# A minibinder and a TonB family domain, variant by variant

We start with a 94-residue minibinder that lays its first two helices against the target, a TonB family C-terminal domain-containing protein from Acetobacteraceae. Every structure and binding outcome here is computed rather than measured.

The target: MRTVEVPVAPGAIRLGAGMAGAPGESRAVGAPQPGCEDVIGYPESERQRGVTGAVVFRLRVSDDGRVVDARIVQPSGSFALDEAARRGVRRCRFVPALRDGVPVWGSRDYRVVFNLN

The starting design: DKPIEHFARGLLKFLRDAKREEDIEFAKNYLTRHLKANEDKDYLRKYFQALVKVYKELERKEGLSFEKFKELYKVLEKVFKKKGVPAEGDEEIN

Predicted complex (target, then binder):
């Protein structure tokens, strides 16, 4: 089994094969588009110092999937990590929320982890 | 570089380079959250001293304006007053 069967709603914005919402479907903000972790760079100064951590944002995501606000819910303990994550996550696209099959603005908590393996 | 000064330096360098109001507000809100989350008054005093020390270095060497630092100083004053910690100065809390 390699696929997820999701009905395609008329007029739905295509975000990927099989991901369309049905008429009347409602859902919260979904996963980020592939490559989000690549746009969130590890600050070199923190990598050299061995600084790690995780920051949790409360994102506001527009009906076209853009991050329009990223408020910290849980800081990592490093300003540099948190700022890098904030700057990067605002460049990511997310699967937008749906209300009755229509993309709408929504919020989502999103965790960014900086790990040195 | 001491961890407390490293943290202060990161914040102040970001503020030095910030051009948009949303970035300045991010720095102010980050500082507010950090200060409010800490109950150790000795740590808070040391953090304030580190911010001032690093500010003076960045003002002299890298052009961080007093007006931008003043925005953070207002945050410090407000939070320290609520917590009963003297800001830059010698006032006791009563």
């Amino acid at each position: 089994m390699r696929t997820v069967e999701v009905p395609v709603a008329p007029g739905a914005i295509r975000l990927g094969a099989g991901m369309a919402g049905a008429p009347g479907e409602s859902r919260a903000v979904g996963a980020p588009q592939p490559g989000c972790e690549d746009v969130i760079g590890y600050p070199e100064s923190e990598r050299q110092r061995g600084v790690t951590g995780a920051v949790v944002f409360r994102l506001r995501v527009s009906d076209d999937g853009r991050v329009v606000d990223a408020r910290i819910v849980q800081p990592s303990g490093s300003f540099a990590l948190d700022e890098a994550a904030r700057r990067g996550v605002r460049r990511c696209r997310f699967v937008p929320a749906l209300r009755d099959g229509v993309p709408v603005w929504g919020s989502r908590d999103y965790r960014v982890v900086f790990n040195l393996n | 570089d001491k961890p407390i000064e490293h943290f202060a330096r990161g914040l102040l360098k970001f503020l030095r380079d910030a051009k948009r109001e949303e970035d300045i507000e991010f720095a102010k809100n980050y500082l507010t959250r950090h200060l409010k989350a800490n109950e150790d008054k000795d740590y808070l005093r040391k953090y304030f001293q580190a911010l001032v020390k690093v500010y003076k270095e960045l003002e002299r060497k890298e052009g961080l304006s007093f007006e931008k630092f003043k925005e953070l100083y207002k945050v410090l004053e407000k939070v320290f007053k609520k917590k009963g910690v003297p800001a830059e100065g010698d006032e006791e809390i009563n």

At the centre, the binder's Phe7, Leu11, Phe14, Phe26 and Tyr30 gather around the target's Phe79. Around them, binder His6 meets target Glu46 and Arg49, binder Glu22 and Asp23 pair with target Arg90 and Arg86, and binder Arg33 reaches a target strand.

Each variant mutates the best binder so far, which we call the template.

## 1. Phe14Arg

Phe14, in the binder's first helix, rests against the target's Phe79 and Glu83. With Phe14Arg, predicted binding is far looser than the template's. No reliable binding arrangement emerges. Arginine might seem a partner for that glutamate, but it probably makes a poor substitute for a ring covering the target's Phe79.

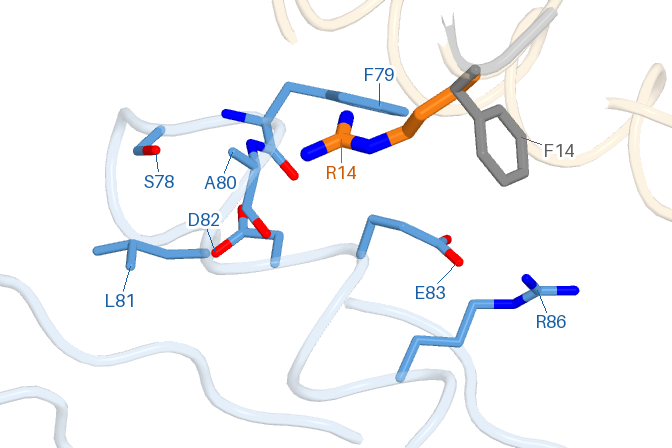
Phe14Arg overlaid on the template's pose near target Phe79 and Glu83, with the old side chain gray, the new one orange and target residues blue. Only one of the repeated predictions is pictured each time, with dashes for its possible hydrogen bonds; some don't hold up in repeat predictions, and the text doesn't count them.

## 2. His6Asn + Tyr30Phe

His6, in the first helix, hydrogen-bonds to target Glu46 and Arg49. Tyr30, in the second, touches target Ile72 and Phe79 and hydrogen-bonds to Asp82 and the Ser78 backbone. We make His6Asn + Tyr30Phe, and the predicted outcome is a steep decline. The binder's placement becomes uncertain. The shorter asparagine, the missing hydroxyl or both could be responsible.

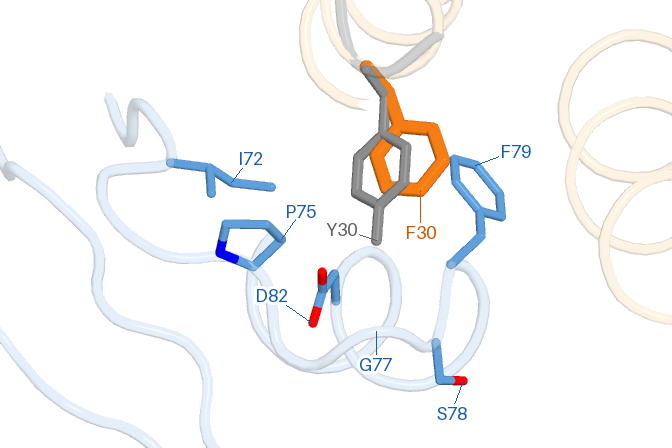
Tyr30Phe overlaid on the template's pose, near target Ile72, Ser78, Phe79 and Asp82.

## 3. Phe7Trp + Asp90Val

Phe7, in the first helix, leans on target Phe79, while Asp90 sits in a binder loop with no lasting target contact. In the presence of Phe7Trp + Asp90Val, modelled binding appears enhanced, and this becomes our template.

Trp7 only grazes target Gly77 and Phe79, and Val90 finds no steady partner. Elsewhere, binder Asn29 gains a hydrogen bond to the target's Ile72 backbone, and binder Arg33 settles against target Val73. Binder Tyr30 gives up its hydrogen bonds to target Ser78 and Asp82. The interface may be reseating itself, though we cannot credit either mutation alone.

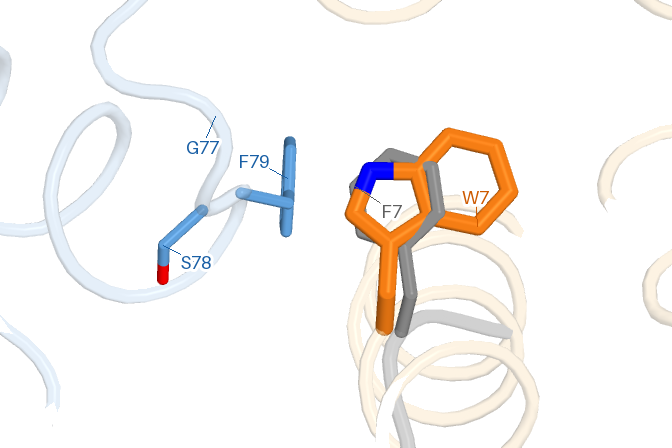
Phe7Trp beside target Gly77, Ser78 and Phe79.

## 4. Tyr30Gln

Tyr30 now lies against target Ile72, Ser78, Phe79 and Asp82, and hydrogen-bonds to the Phe79 backbone. The Tyr30Gln variant is predicted to bind far worse, and it has no dependable position on the target. Glutamine can still form hydrogen bonds, so the likelier loss is the ring's broad packing surface.

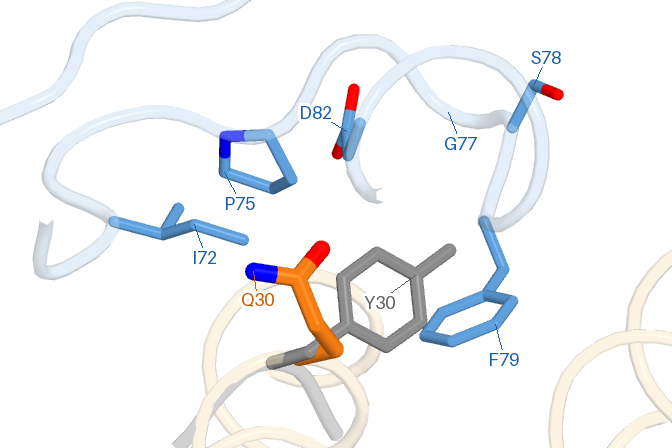
Tyr30Gln superimposed on the template's pose, near target Ile72, Phe79 and Asp82.

## 5. Phe26Asp + His34Phe

On the second helix, Phe26 contacts target Ile72, Phe79, Glu83 and Arg86, and His34 touches target Gly77. Modelled with the target, Phe26Asp + His34Phe is seemingly a much weaker binder. Its contacts are too uncertain to read. A short, charged side chain in place of a central ring is a plausible cause, but the second mutation may contribute.

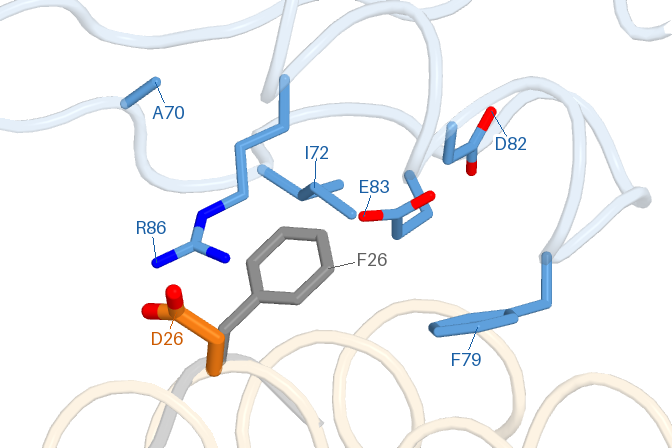
Phe26Asp overlaid on the template's pose, near target Ile72, Phe79, Glu83 and Arg86.

## 6. Glu22Ala

Glu22, early in the second helix, forms a salt bridge with target Arg90. Glu22Ala comes out far looser than the template in prediction, and no convincing complex forms. Alanine removes both charge and hydrogen-bonding ability beside the target's arginines, and this variant alone cannot tell us which loss matters.

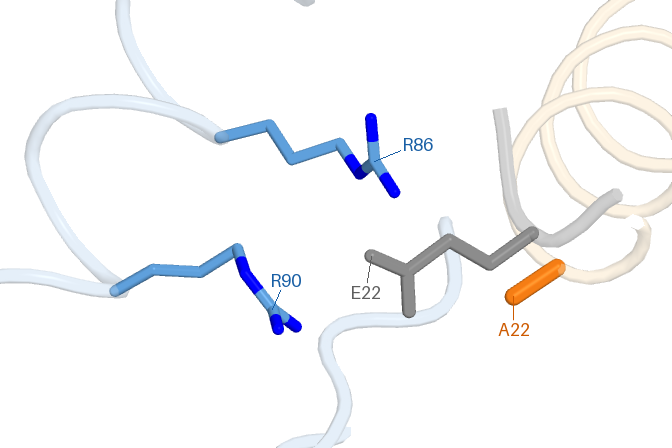
Glu22Ala beside target Arg86 and Arg90.

## 7. Trp7Leu

Back on the first helix, Trp7 just brushes target Gly77 and Phe79. We introduce Trp7Leu, and computed binding declines sharply. The binder can no longer be placed with confidence. Such light contacts do not explain so large a drop, though hydrophobicity alone seems insufficient here.

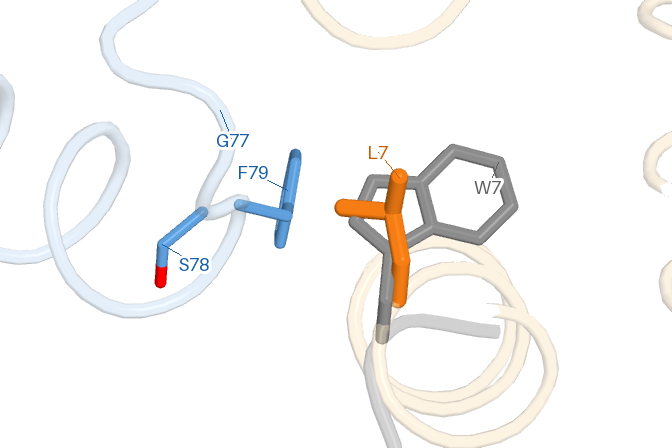
Trp7Leu beside target Gly77, Ser78 and Phe79.

## 8. His6Tyr

His6 hydrogen-bonds to target Glu46 and Arg49 and also lies along that arginine. In the presence of His6Tyr, predicted binding appears diminished. Tyrosine keeps the bond to the glutamate and the packing, but loses the hydrogen bond to the arginine. Histidine's compact ring, with a nitrogen on either side, may be better shaped to serve both partners.

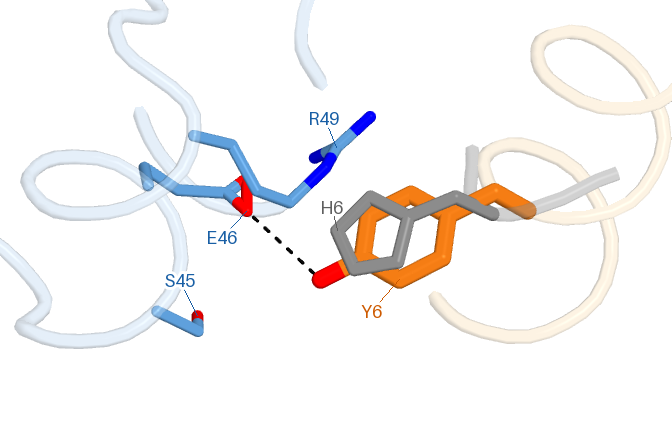
His6Tyr beside target Ser45, Glu46 and Arg49.

## 9. His6Gln + Trp7Val

Now take those neighbours together: His6, which bridges target Glu46 and Arg49, and Trp7, which skims target Gly77 and Phe79. For His6Gln + Trp7Val, the modelled interface binds far worse. We get no trustworthy structure of the complex. Glutamine may miss histidine's geometry, and valine is a poor helix former, but their effects cannot be separated.

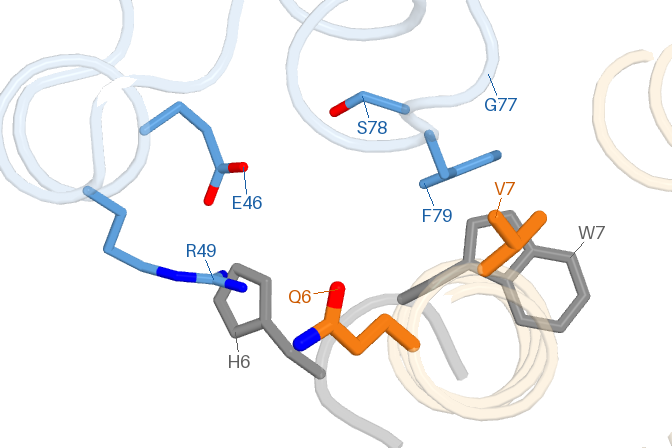
His6Gln + Trp7Val with target Glu46, Arg49, Gly77 and Phe79.

## 10. Gly10Met + Phe26Tyr

Gly10, in the first helix, scarcely reaches target Phe79, while Phe26 sits among target Ile72, Phe79, Glu83 and Arg86. Modelled in complex, Gly10Met + Phe26Tyr looks a far weaker binder, with no well-defined docking position. Both mutations add bulk near the same target ring, so either could crowd it.

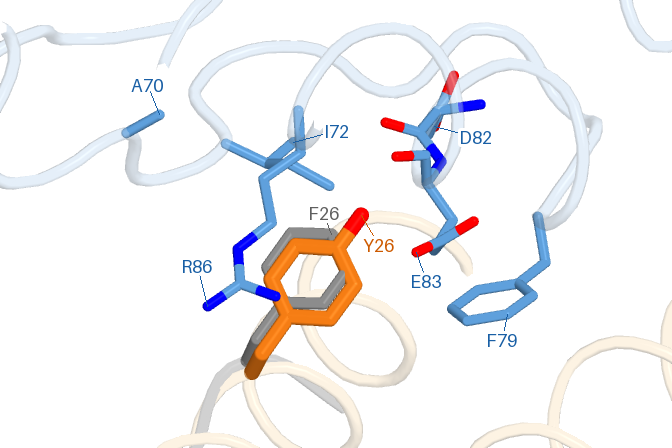
Phe26Tyr superimposed on the template's pose, near target Ile72, Phe79, Glu83 and Arg86.

## 11. Arg33Phe

Arg33, on the second helix, lies across target Ile72, Val73 and Pro75 and hydrogen-bonds to the Val73 backbone. With Arg33Phe, binding is expected to be much looser than the template's. The predicted placement is unreliable. Although this patch is hydrophobic, a rigid ring may fit it less well than a flexible chain with a polar tip.

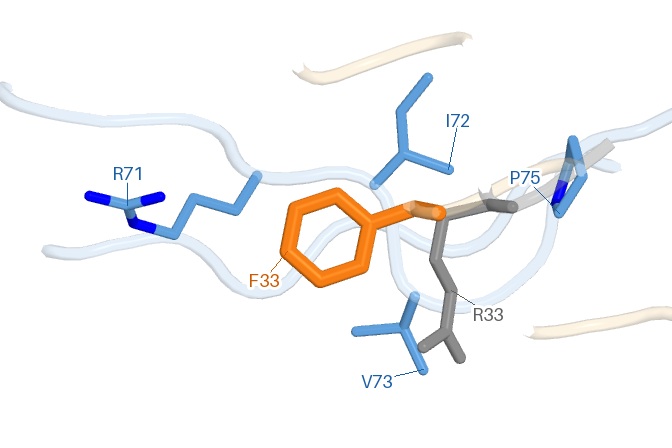
Arg33Phe beside target Arg71, Ile72, Val73 and Pro75.

## 12. Arg33Glu

We stay with Arg33 and its contacts to target Ile72, Val73 and Pro75, and reverse the charge with Arg33Glu. The predicted outcome is an improvement, and the mutation joins the template.

Glu33 still rests on target Ile72 and Pro75 but lets go of Val73, so that backbone hydrogen bond seems dispensable. A negative charge may sit more comfortably near target Arg71, although no salt bridge appears to confirm this.

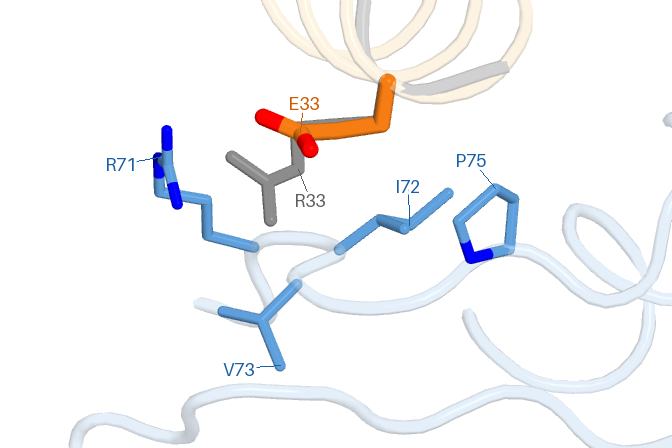
Arg33Glu beside target Arg71, Ile72, Val73 and Pro75.

## 13. Phe14Asp + Tyr30Trp

Phe14 covers target Phe79 and Glu83, and Tyr30 fits against target Ile72, Ser78, Phe79 and Asp82. In the presence of Phe14Asp + Tyr30Trp, computed binding appears greatly diminished. No clear binding mode remains. Aspartate could repel the target's Glu83, and tryptophan could be too large for the tyrosine's place; either might be enough.

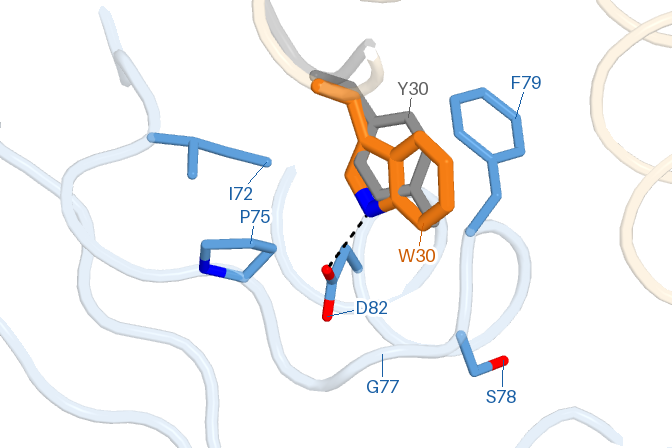
Tyr30Trp among target Ile72, Ser78, Phe79 and Asp82.

## 14. Asn29Tyr

Asn29, in the second helix, touches target Arg71 and Ile72 and hydrogen-bonds to the latter's backbone. The Asn29Tyr variant is predicted to bind much worse, and its position on the target is left in doubt. A small amide suits the exposed edge of a strand, and tyrosine is probably too long to reproduce that bond.

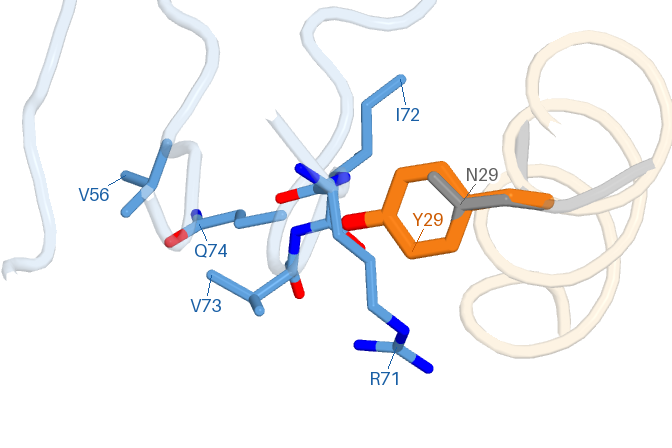
Asn29Tyr overlaid on the template's pose, near target Arg71, Ile72 and Val73.

## 15. Glu22Ser

We return to Glu22 and its salt bridge with target Arg90. Modelled with the target, Glu22Ser is seemingly little different as a binder, and the template keeps glutamate.

Serine loses the bridge and only brushes target Arg86, so the bridge appears optional in this template. A hydroxyl may preserve polarity that alanine lacks, but alanine was tried before Arg33Glu, which clouds the comparison.

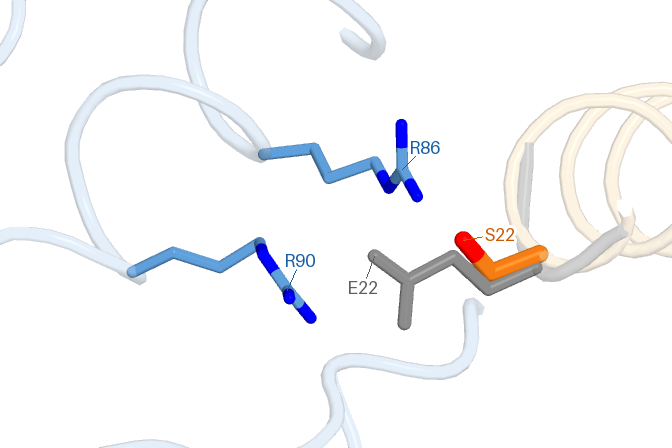
Glu22Ser beside target Arg86 and Arg90.

## 16. Glu22Phe

The same Glu22, still paired with target Arg90, now becomes aromatic. With Glu22Phe, predicted binding is far looser than the template's, and we cannot assign contacts reliably. A bulky nonpolar ring probably suits this charged rim poorly, which is consistent with the results for alanine and serine.

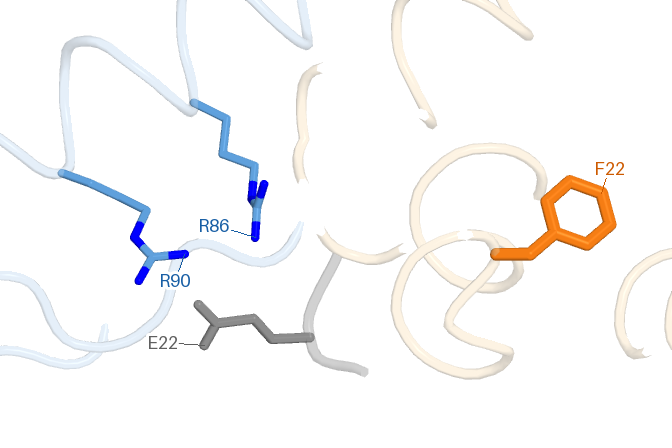
Glu22Phe superimposed on the template's pose, near target Arg86 and Arg90.

## 17. Lys28Tyr + Gln49Lys

Neither Lys28, in the binder's second helix, nor Gln49, in its third, keeps contact with the target. We make Lys28Tyr + Gln49Lys, and the computed outcome is a decline. The new residues also lack steady contacts, yet binder Asn29 stops packing against target Ile72. The effect is presumably indirect, and we cannot say which mutation causes it.

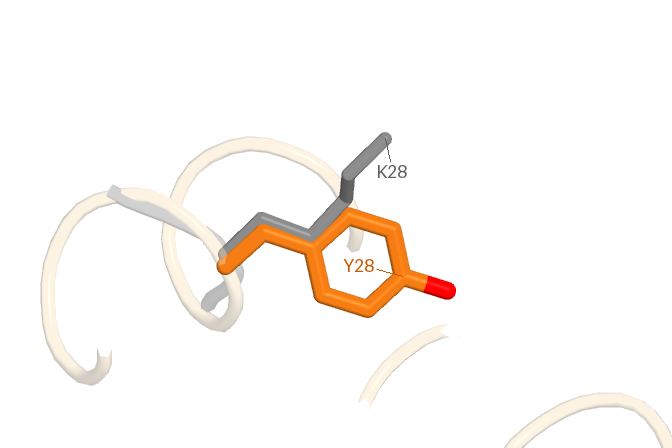
Lys28Tyr, with no target residue close enough to be drawn.

## 18. Trp7Asp

Trp7 still makes only glancing contact with target Gly77 and Phe79. In the presence of Trp7Asp, predicted binding appears greatly enhanced, and we carry it into the template.

Asp7 hydrogen-bonds to the backbone of target Phe79, and binder Phe26 gains contact with target Asp82. The target's Phe79 lies at the start of a helix, where free backbone NH groups typically welcome a carboxylate. Aspartate probably caps that helix, something phenylalanine, tryptophan, leucine and valine side chains cannot do.

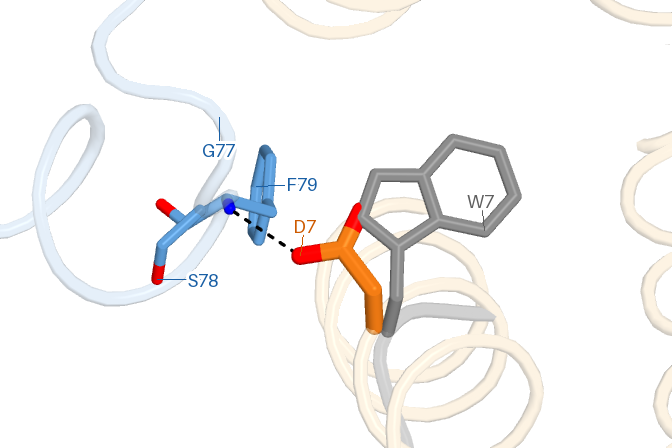
Trp7Asp beside target Gly77, Ser78 and Phe79.

## 19. Asp23Glu

Asp23, in the second helix, forms a salt bridge with target Arg86. For Asp23Glu, the modelled interface binds about the same, and the template stands. The longer side chain keeps its charge but holds no steady target contact, suggesting that this bridge contributes little.

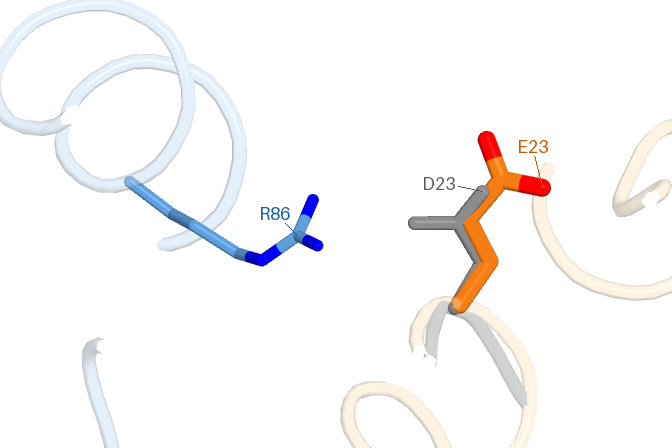
Asp23Glu beside target Arg86.

## What this target wants

The best design is variant 18, which differs from the start by Phe7Asp + Arg33Glu + Asp90Val. It is predicted to bind far better than the starting design, with a confidently modelled interface.

Its sequence: DKPIEHDARGLLKFLRDAKREEDIEFAKNYLTEHLKANEDKDYLRKYFQALVKVYKELERKEGLSFEKFKELYKVLEKVFKKKGVPAEGVEEIN

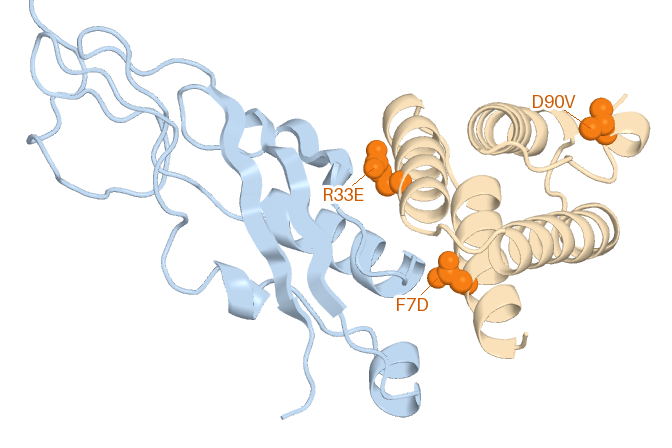
The whole final complex, with the target pale blue, the binder pale orange and the side chains of Phe7Asp + Arg33Glu + Asp90Val as orange spheres.

The predictions favor a hydrophobic centre, with binder Leu11, Phe14, Phe26 and Tyr30 around target Phe79, the last two also reaching target Ile72. Every variant that alters one of those rings fares far worse, though only positions 14 and 30 are tested alone.

Around that centre, they favor compact polar side chains: histidine at binder position 6 for target Glu46 and Arg49, aspartate at 7 for the target's Phe79 backbone, and asparagine at 29 for its Ile72 backbone. At binder position 33, glutamate is preferred to arginine. The rim is more forgiving, accepting glutamate or serine at 22 and either acid at 23. Binder Val90 comes along without evidence of a benefit of its own.

As for what to avoid, the predictions argue against charged or small polar replacements for the central rings, leucine at binder position 7, alanine at 22, and phenylalanine or tyrosine where they were tried at the polar positions 6, 22, 29 and 33.